Our target was a VRR-NUC domain-containing protein from Bacillota.

Target sequence: MREKDIQNEIRLALNPYAVVFRINVGTFMSETGQFVSTGVPRGFSDLFGVRKSDGKAFFIEVKNEKGRTSKYQDNFLEQMRKNNAIVGVARSGEEAVRIIKEGI

Starting minibinder sequence: EPTMFTITFPMGDGISVEMTVNSPEEILFAARKFEQIFRVVRRGFPESPEPGDRRARREIARLFRRIAVKLARAWARLRRRRR

A model of the two together, with the target as the first chain:
């Protein structure tokens, strides 16, 4: 199963609970280093936004069944968690919804 | 029933942002919170460059407001016709 399909599943599943943003940087941003030079930190999650109930920021890294988070992605999520954002890694719409509904 | 809208806008430097919302009110909500999201990012990465940060936030907020107004007017017309 493609990660792109899982991202779309998650966007649809989160829609009742969150306003979801995606930074569309494509494959060129990670390859060109533009992602690092533009003030967007390495490992920045592909899906982010705010929970509708209270406006709390969230950052969700999407992975397919076999995907693993990189050291940069792990560090990004940890820094966001330390700064009072909801964070998680989701492999399905169900997991993403749980992250948002249970986040503190 | 609400209709899902996906809106894409540029942030400069080859970056664009997609936003998914169900109503014009959600666009206004997002505009108010957009700065807050990136403030969290900067707190976690204070040594990262902040190119056009203040300017980019103002322009994005203005864009969100213009889009929200247009959608709210269109939404109100559709709701009146349905009723």
């Amino acid at each position: 199963m493609r990660e792109k399909d899982i991202q779309n599943e998650i966007r649809l599943a989160l829609n009742p609970y969150a306003v979801v943003f995606r930074i569309n940087v494509g494959t060129f941003m990670s390859e060109t280093g533009q992602f690092v030079s533009t003030g967007v930190p390495r490992g920045f999650s592909d899906l982010f936004g705010v929970r509708k109930s209270d406006g709390k920021a969230f950052f969700i890294e999407v992975k397919n069944e076999k995907g693993r988070t990189s050291k940069y992605q792990d560090n990004f999520l940890e820094q966001m968690r330390k700064n009072n954002a909801i964070v998680g890694v989701a492999r399905s719409g169900e997991e993403a919804v749980r992250i948002i509904k249970e986040g503190i | 029933e609400p209709t899902m809208f996906t809106i894409t806008f540029p942030m400069g430097d080859g970056i664009s942002v997609e936003m998914t919302v169900n109503s014009p009110e959600e666009i206004l909500f997002a505009a108010r919170k957009f700065e807050q999201i990136f403030r969290v990012v900067r707190r976690g990465f204070p040594e990262s460059p902040e190119p056009g940060d203040r300017r980019a936030r103002r322009e994005i907020a203005r864009l969100f407001r213009r889009i929200a107004v247009k959608l709210a007017r269109a939404w109100a017309r559709l709701r009146r016709r349905r009723r």

Every structure and binding outcome here was predicted by computer, and none was measured at the bench.

## Variant 1

We began with two mutations in the binder, D to V at position 13 and E to D at position 26. Predicted binding was about the same. The loop aspartate had only brushed the target's T38, whereas valine lay against its F28. In the first helix, the shorter acid kept the salt bridge to target K52, so either acid seemed adequate. The starting sequence remained our working design.

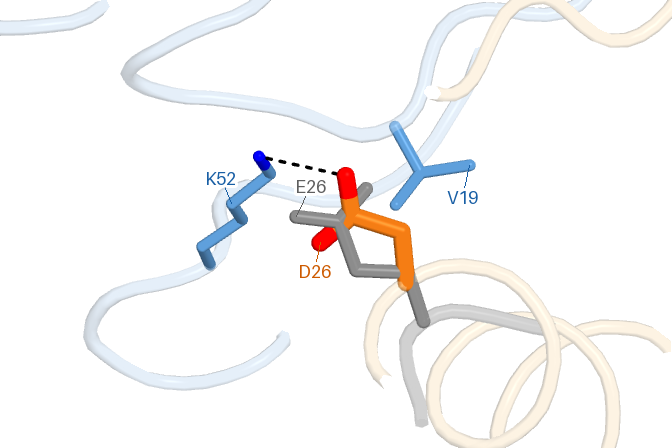
E to D at position 26, with the old side chain in gray, the new one in orange, and target residues V19 and K52 in blue. Here and below, any dashes link polar atoms that lie close in one sampled model; some don't hold up in repeat predictions, and the text doesn't count them.

## Variant 2

Next came G to K at position 14 and G to I at position 44. The ranking hardly moved, and neither was kept. Both glycines had made little contact. Lysine formed a backbone hydrogen bond with target G26 and met F28 and V36, while isoleucine reached target Q79 and N83. Losses elsewhere, including binder I37's contact with target F21 and V50, may have offset the gains.

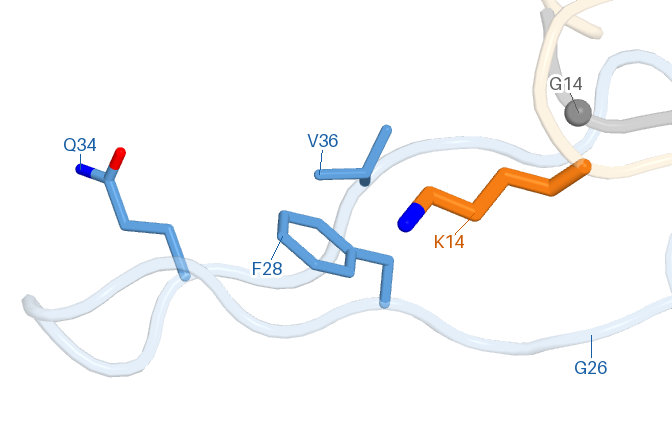
G to K at position 14, with target G26, F28, Q34 and V36.

## Variant 3

With I to L at position 15 and K to E at position 33, computed binding was essentially unchanged, and the working design stayed. Leucine exchanged the target's T38 for V25. Position 33 still rested on target V50 despite the reversed charge, which suggested that the contact relied on the side chain's carbon stem.

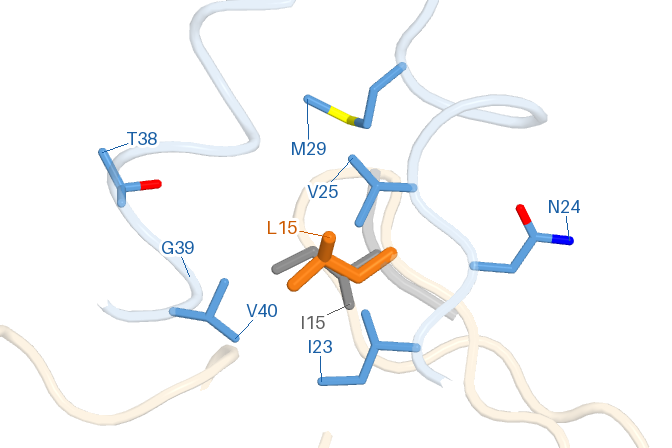
I to L at position 15, among target residues including V25 and T38.

## Variant 4

What about E to Y at position 18 with F to P at position 34? This variant ranked far worse and was dropped. Binder E18 had made a backbone hydrogen bond and a salt bridge with target R22, and binder F34 had leaned on target F21. The variant could not be placed reliably, so we had only chemistry to go on: tyrosine removed the charge, and proline probably disrupted the first helix.

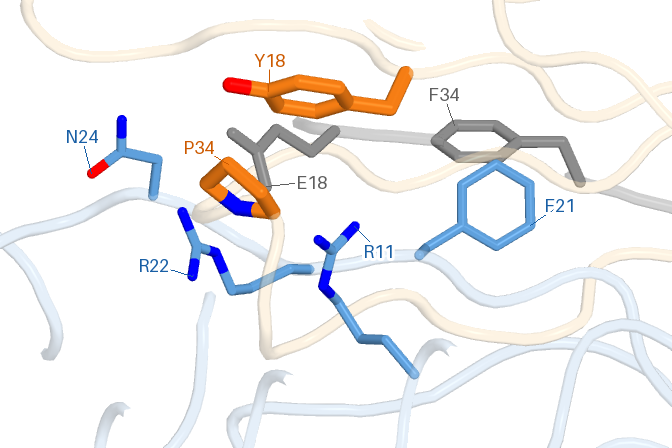
E to Y at position 18 and F to P at position 34, overlaid on the earlier pose, with target R11, F21, R22 and N24.

## Variant 5

Then we had E to D at position 18 with I to M at position 60. Predicted binding was far stronger, and this became the working design. Aspartate preserved the backbone hydrogen bond and salt bridge to target R22 and added a hydrogen bond to target N24, as did binder S16. In the second helix, methionine reached target P41, where isoleucine had made no lasting contact. Either mutation, or both, could have driven the gain.

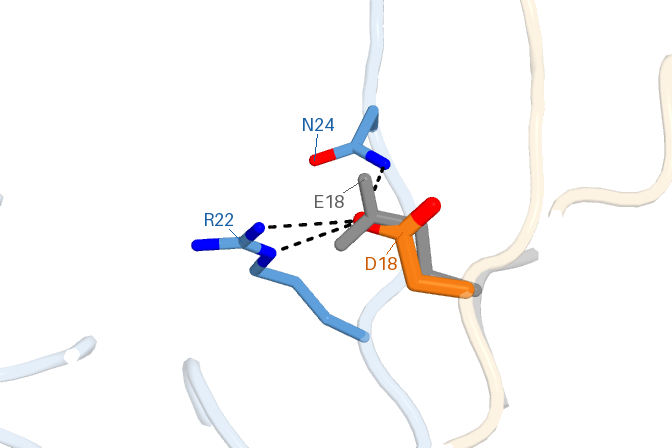
E to D at position 18, with target R22 and N24.

## Variant 6

I to T at position 15 came with L to Y at position 71. Computed binding went down sharply, and both were discarded. Threonine still touched target T38, but tyrosine lost the contact that leucine had made with target F21. A larger, more polar side chain may have suited that hydrophobic spot poorly, though threonine's smaller nonpolar surface could also have mattered.

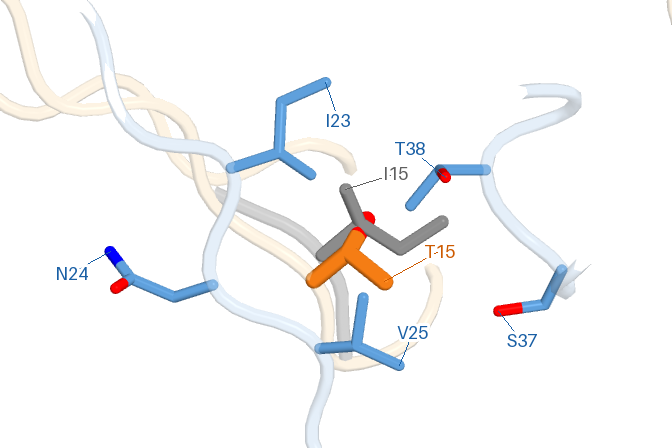
I to T at position 15, with target I23, N24, V25, S37 and T38.

## Variant 7

The pair F to H at position 29 and G to Q at position 44 was predicted to bind far worse, so it was left behind. Phenylalanine had covered the target's V50, R51 and K52, which the smaller, more polar histidine only grazed. Glutamine settled against target Q79 and M80 and hydrogen-bonded to N83. Lost aromatic packing was a plausible cause, but glutamine may have shared the blame.

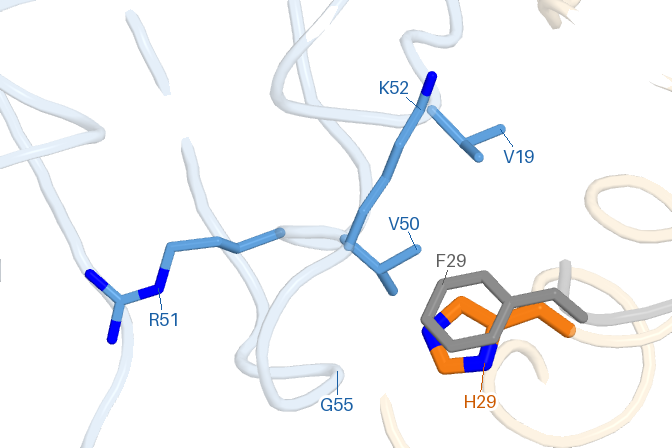
F to H at position 29, with target V19, V50, R51, K52 and G55.

## Variant 8

K to E at position 33 returned, now with G to T at position 44. The variant ranked worse and was not kept. Glutamate retained lysine's contacts with target V50 and G55. Threonine gained contacts with target Q79, M80 and N83, but binder V40 lost target M80, and binder I37 lost target F21. Since the glutamate had been tolerated in variant 3, suspicion fell tentatively on threonine.

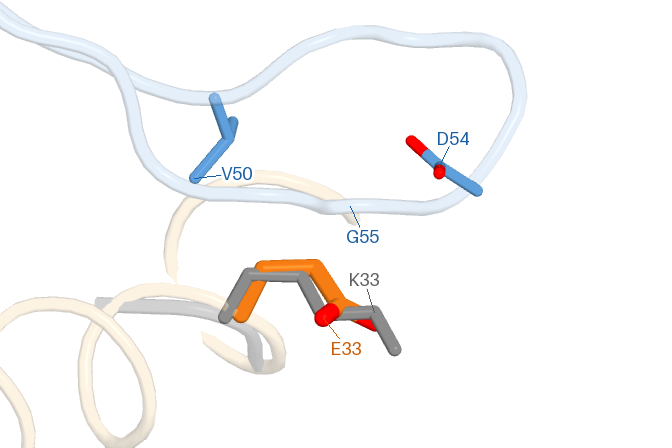
K to E at position 33, with target V50, D54 and G55.

## Variant 9

Here the mutations were T to D at position 20 and A to D at position 56. Together they were expected to enhance affinity, and both entered the working design. Position 20 kept its backbone hydrogen bond to target V20, while its hydrogen bond to target R11 became a salt bridge. That charge pairing seemed the likelier explanation, because position 56 only skimmed the target near G39, before and after.

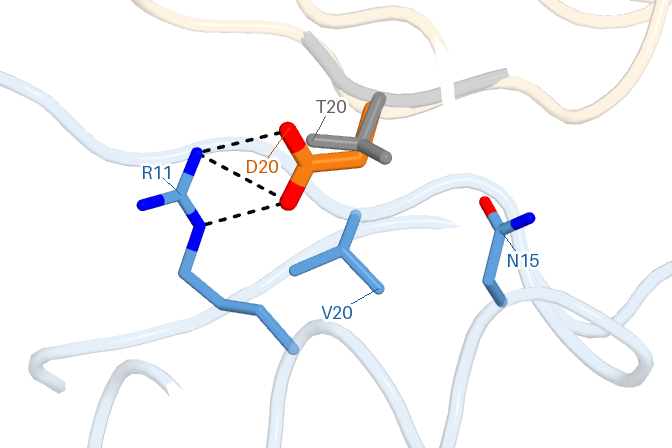
T to D at position 20, with target R11, N15 and V20.

## Variant 10

After P to L at position 51 and E to R at position 59, predicted binding was weaker, and the working design stood. Glutamate had hydrogen-bonded to target S37, whereas arginine found no regular partner. Leucine came only loosely against target G39 and V40. The cost may have come from the missing hydrogen bond, or from removing a proline that shaped the second helix.

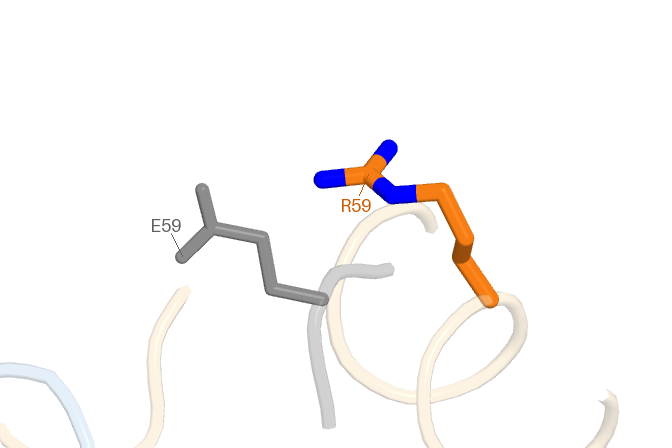
E to R at position 59, with the old binder overlaid on the new pose and no target residue near enough to draw.

## Variant 11

This variant combined I to N at position 37 with F to L at position 64. It ranked worse and was set aside. Isoleucine had occupied a hydrophobic patch formed by the target's F21, F48, G49, V50 and F59. Asparagine instead hydrogen-bonded to the target backbone at G55 and A57, while leucine lost phenylalanine's contact with target F44. The polar bonds apparently could not repay the lost nonpolar packing.

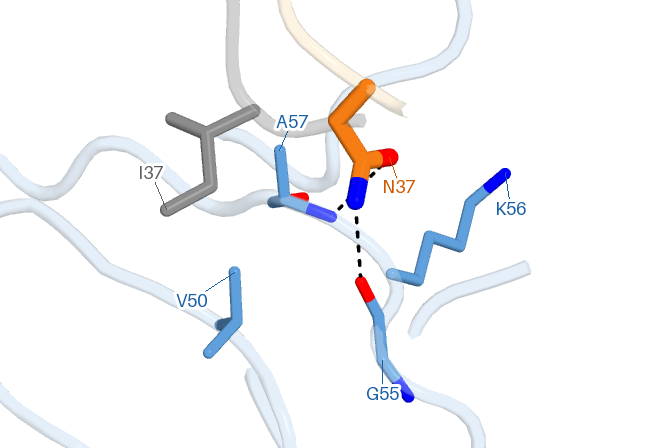
I to N at position 37, with the old binder overlaid on the new pose beside target V50, G55, K56 and A57.

## Variant 12

D to R at position 13 and G to A at position 44 were together expected to reduce affinity, and neither was adopted. Aspartate had lightly touched target M29 and V36, and arginine held no consistent contact. Alanine met target Q79, but binder V40 and V41 lost target M80 and F44, respectively. Perhaps even a methyl group could nudge this end of the helix.

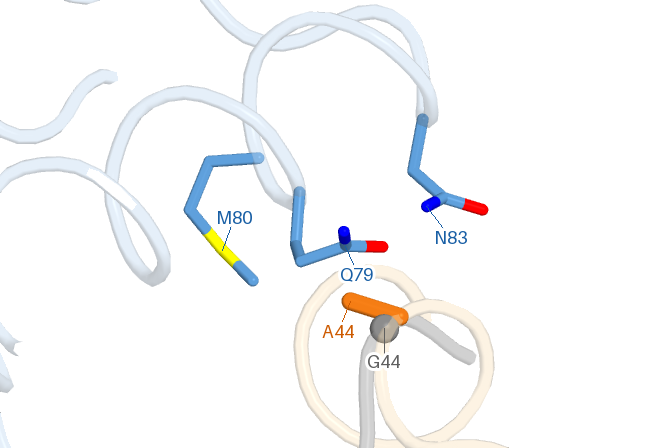
G to A at position 44, with target Q79, M80 and N83.

## Variant 13

G to A at position 44 was then paired with S to N at position 48. Computed binding went down, so the working design was retained. Alanine again met target Q79, while binder F45 lost target M80. Neither residue at position 48 engaged the target steadily. That strengthened the case against alanine, although size alone could not explain it, since the variant with isoleucine here had held its rank.

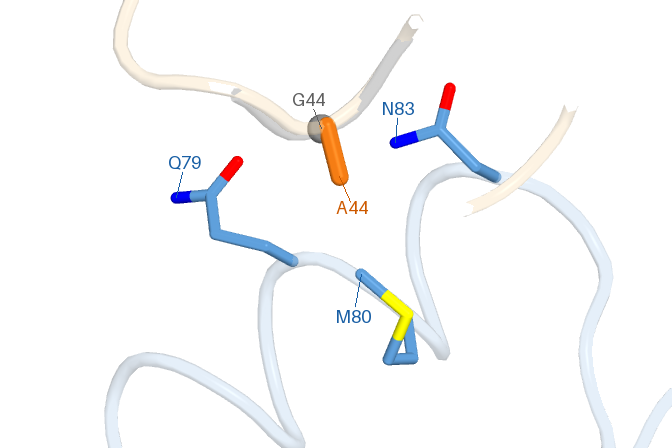
G to A at position 44 in this variant, beside target Q79, M80 and N83.

## Variant 14

We moved on to N to H at position 22 and I to V at position 67. The variant was predicted to bind worse and was dropped. Histidine hydrogen-bonded to target N15, which asparagine had simply rested against, and position 67 stayed at the fringe of target F21. Binder T6 did lose its hydrogen bond to target R11, but the mutated residues' own contacts did not explain the decline.

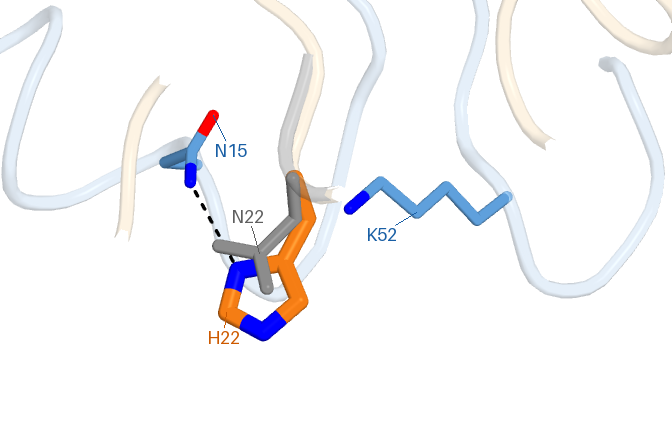
N to H at position 22, with target N15 and K52.

## Variant 15

With V to K at position 21 and D to N at position 56, predicted binding was far weaker, and neither was carried forward. Valine had sat against target V19, whereas lysine scarcely reached target R11. Asparagine found a hydrogen bond to target Q79, but the binder shifted, and its M4 left the target's L12 and N15. A charge at a nonpolar strand position may have unseated it.

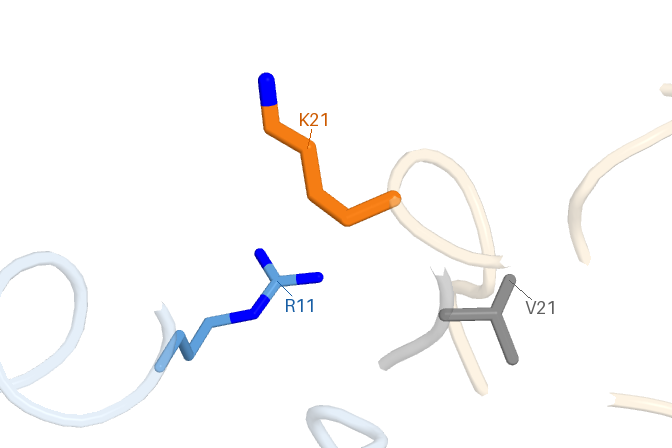
V to K at position 21, with the old binder overlaid on the new pose near target R11.

## Variant 16

V to N at position 21 came with R to L at position 57. This ranked far worse and was discarded. Asparagine gave up target V19 for a glancing contact with N15, and position 57 stayed peripheral. The binder shifted again, its I15 losing target V36 and T38. Similar results with lysine and asparagine suggested that position 21 needed a hydrophobic residue, though neither mutation was tested alone.

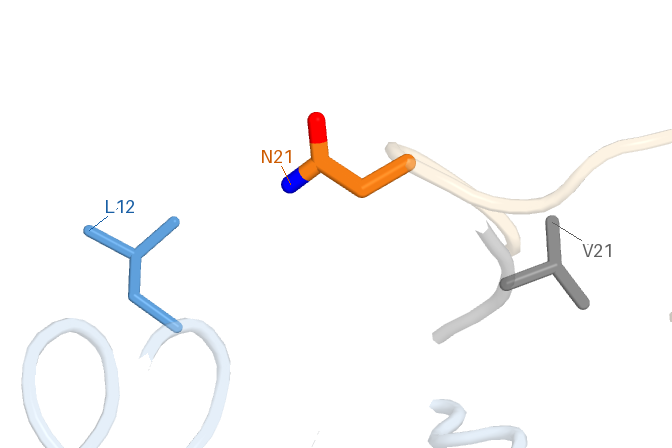
V to N at position 21, with the old binder overlaid on the new pose near target L12.

## What the predictions favored

The best design overall was variant 9, which ranked far better than the start and had a confidently predicted interface. It carried E to D at position 18, T to D at position 20, A to D at position 56 and I to M at position 60.

Final sequence: EPTMFTITFPMGDGISVDMDVNSPEEILFAARKFEQIFRVVRRGFPESPEPGDRRDRREMARLFRRIAVKLARAWARLRRRRR

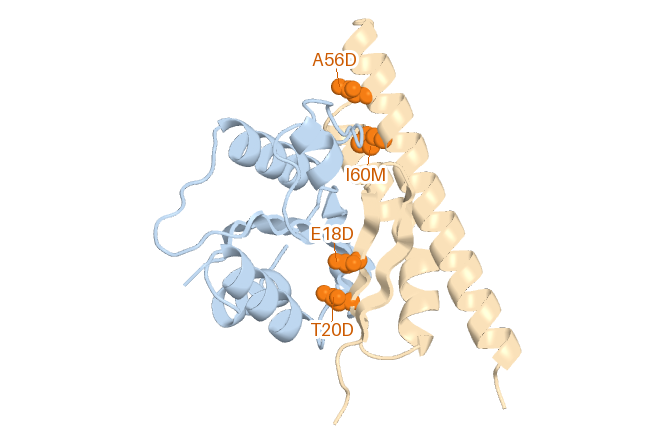
The final complex, with the target in pale blue, the binder in pale orange and the side chains that differ from the start as orange spheres.

So what did this target want? Because mutations came in pairs, each residue's role remained an inference. The predictions favored a binder strand whose positions 16, 18 and 20 paired with the target backbone at N24, R22 and V20. Short acids suited that edge, with binder D18 and D20 facing target R22 and R11, alongside hydrophobic M19 and V21 on the binder.

They also favored nonpolar packing beyond the strand: binder F29 over target V50 to K52, I37 in the patch around target F21, and V41 and F45 near target P41. From the binder's second helix, M60 finally lay against target G39 and V40, F64 against target F44 and L71 against target F21, while E59 hydrogen-bonded to target S37.

The things to avoid were polar replacements at binder positions 21, 29 and 37, tyrosine at 71 and proline within the first helix. No variant that replaced glycine at position 44 ranked better, despite new contacts there. Above all, the predictions favored keeping the hydrophobic face intact and meeting the target's arginines with aspartates.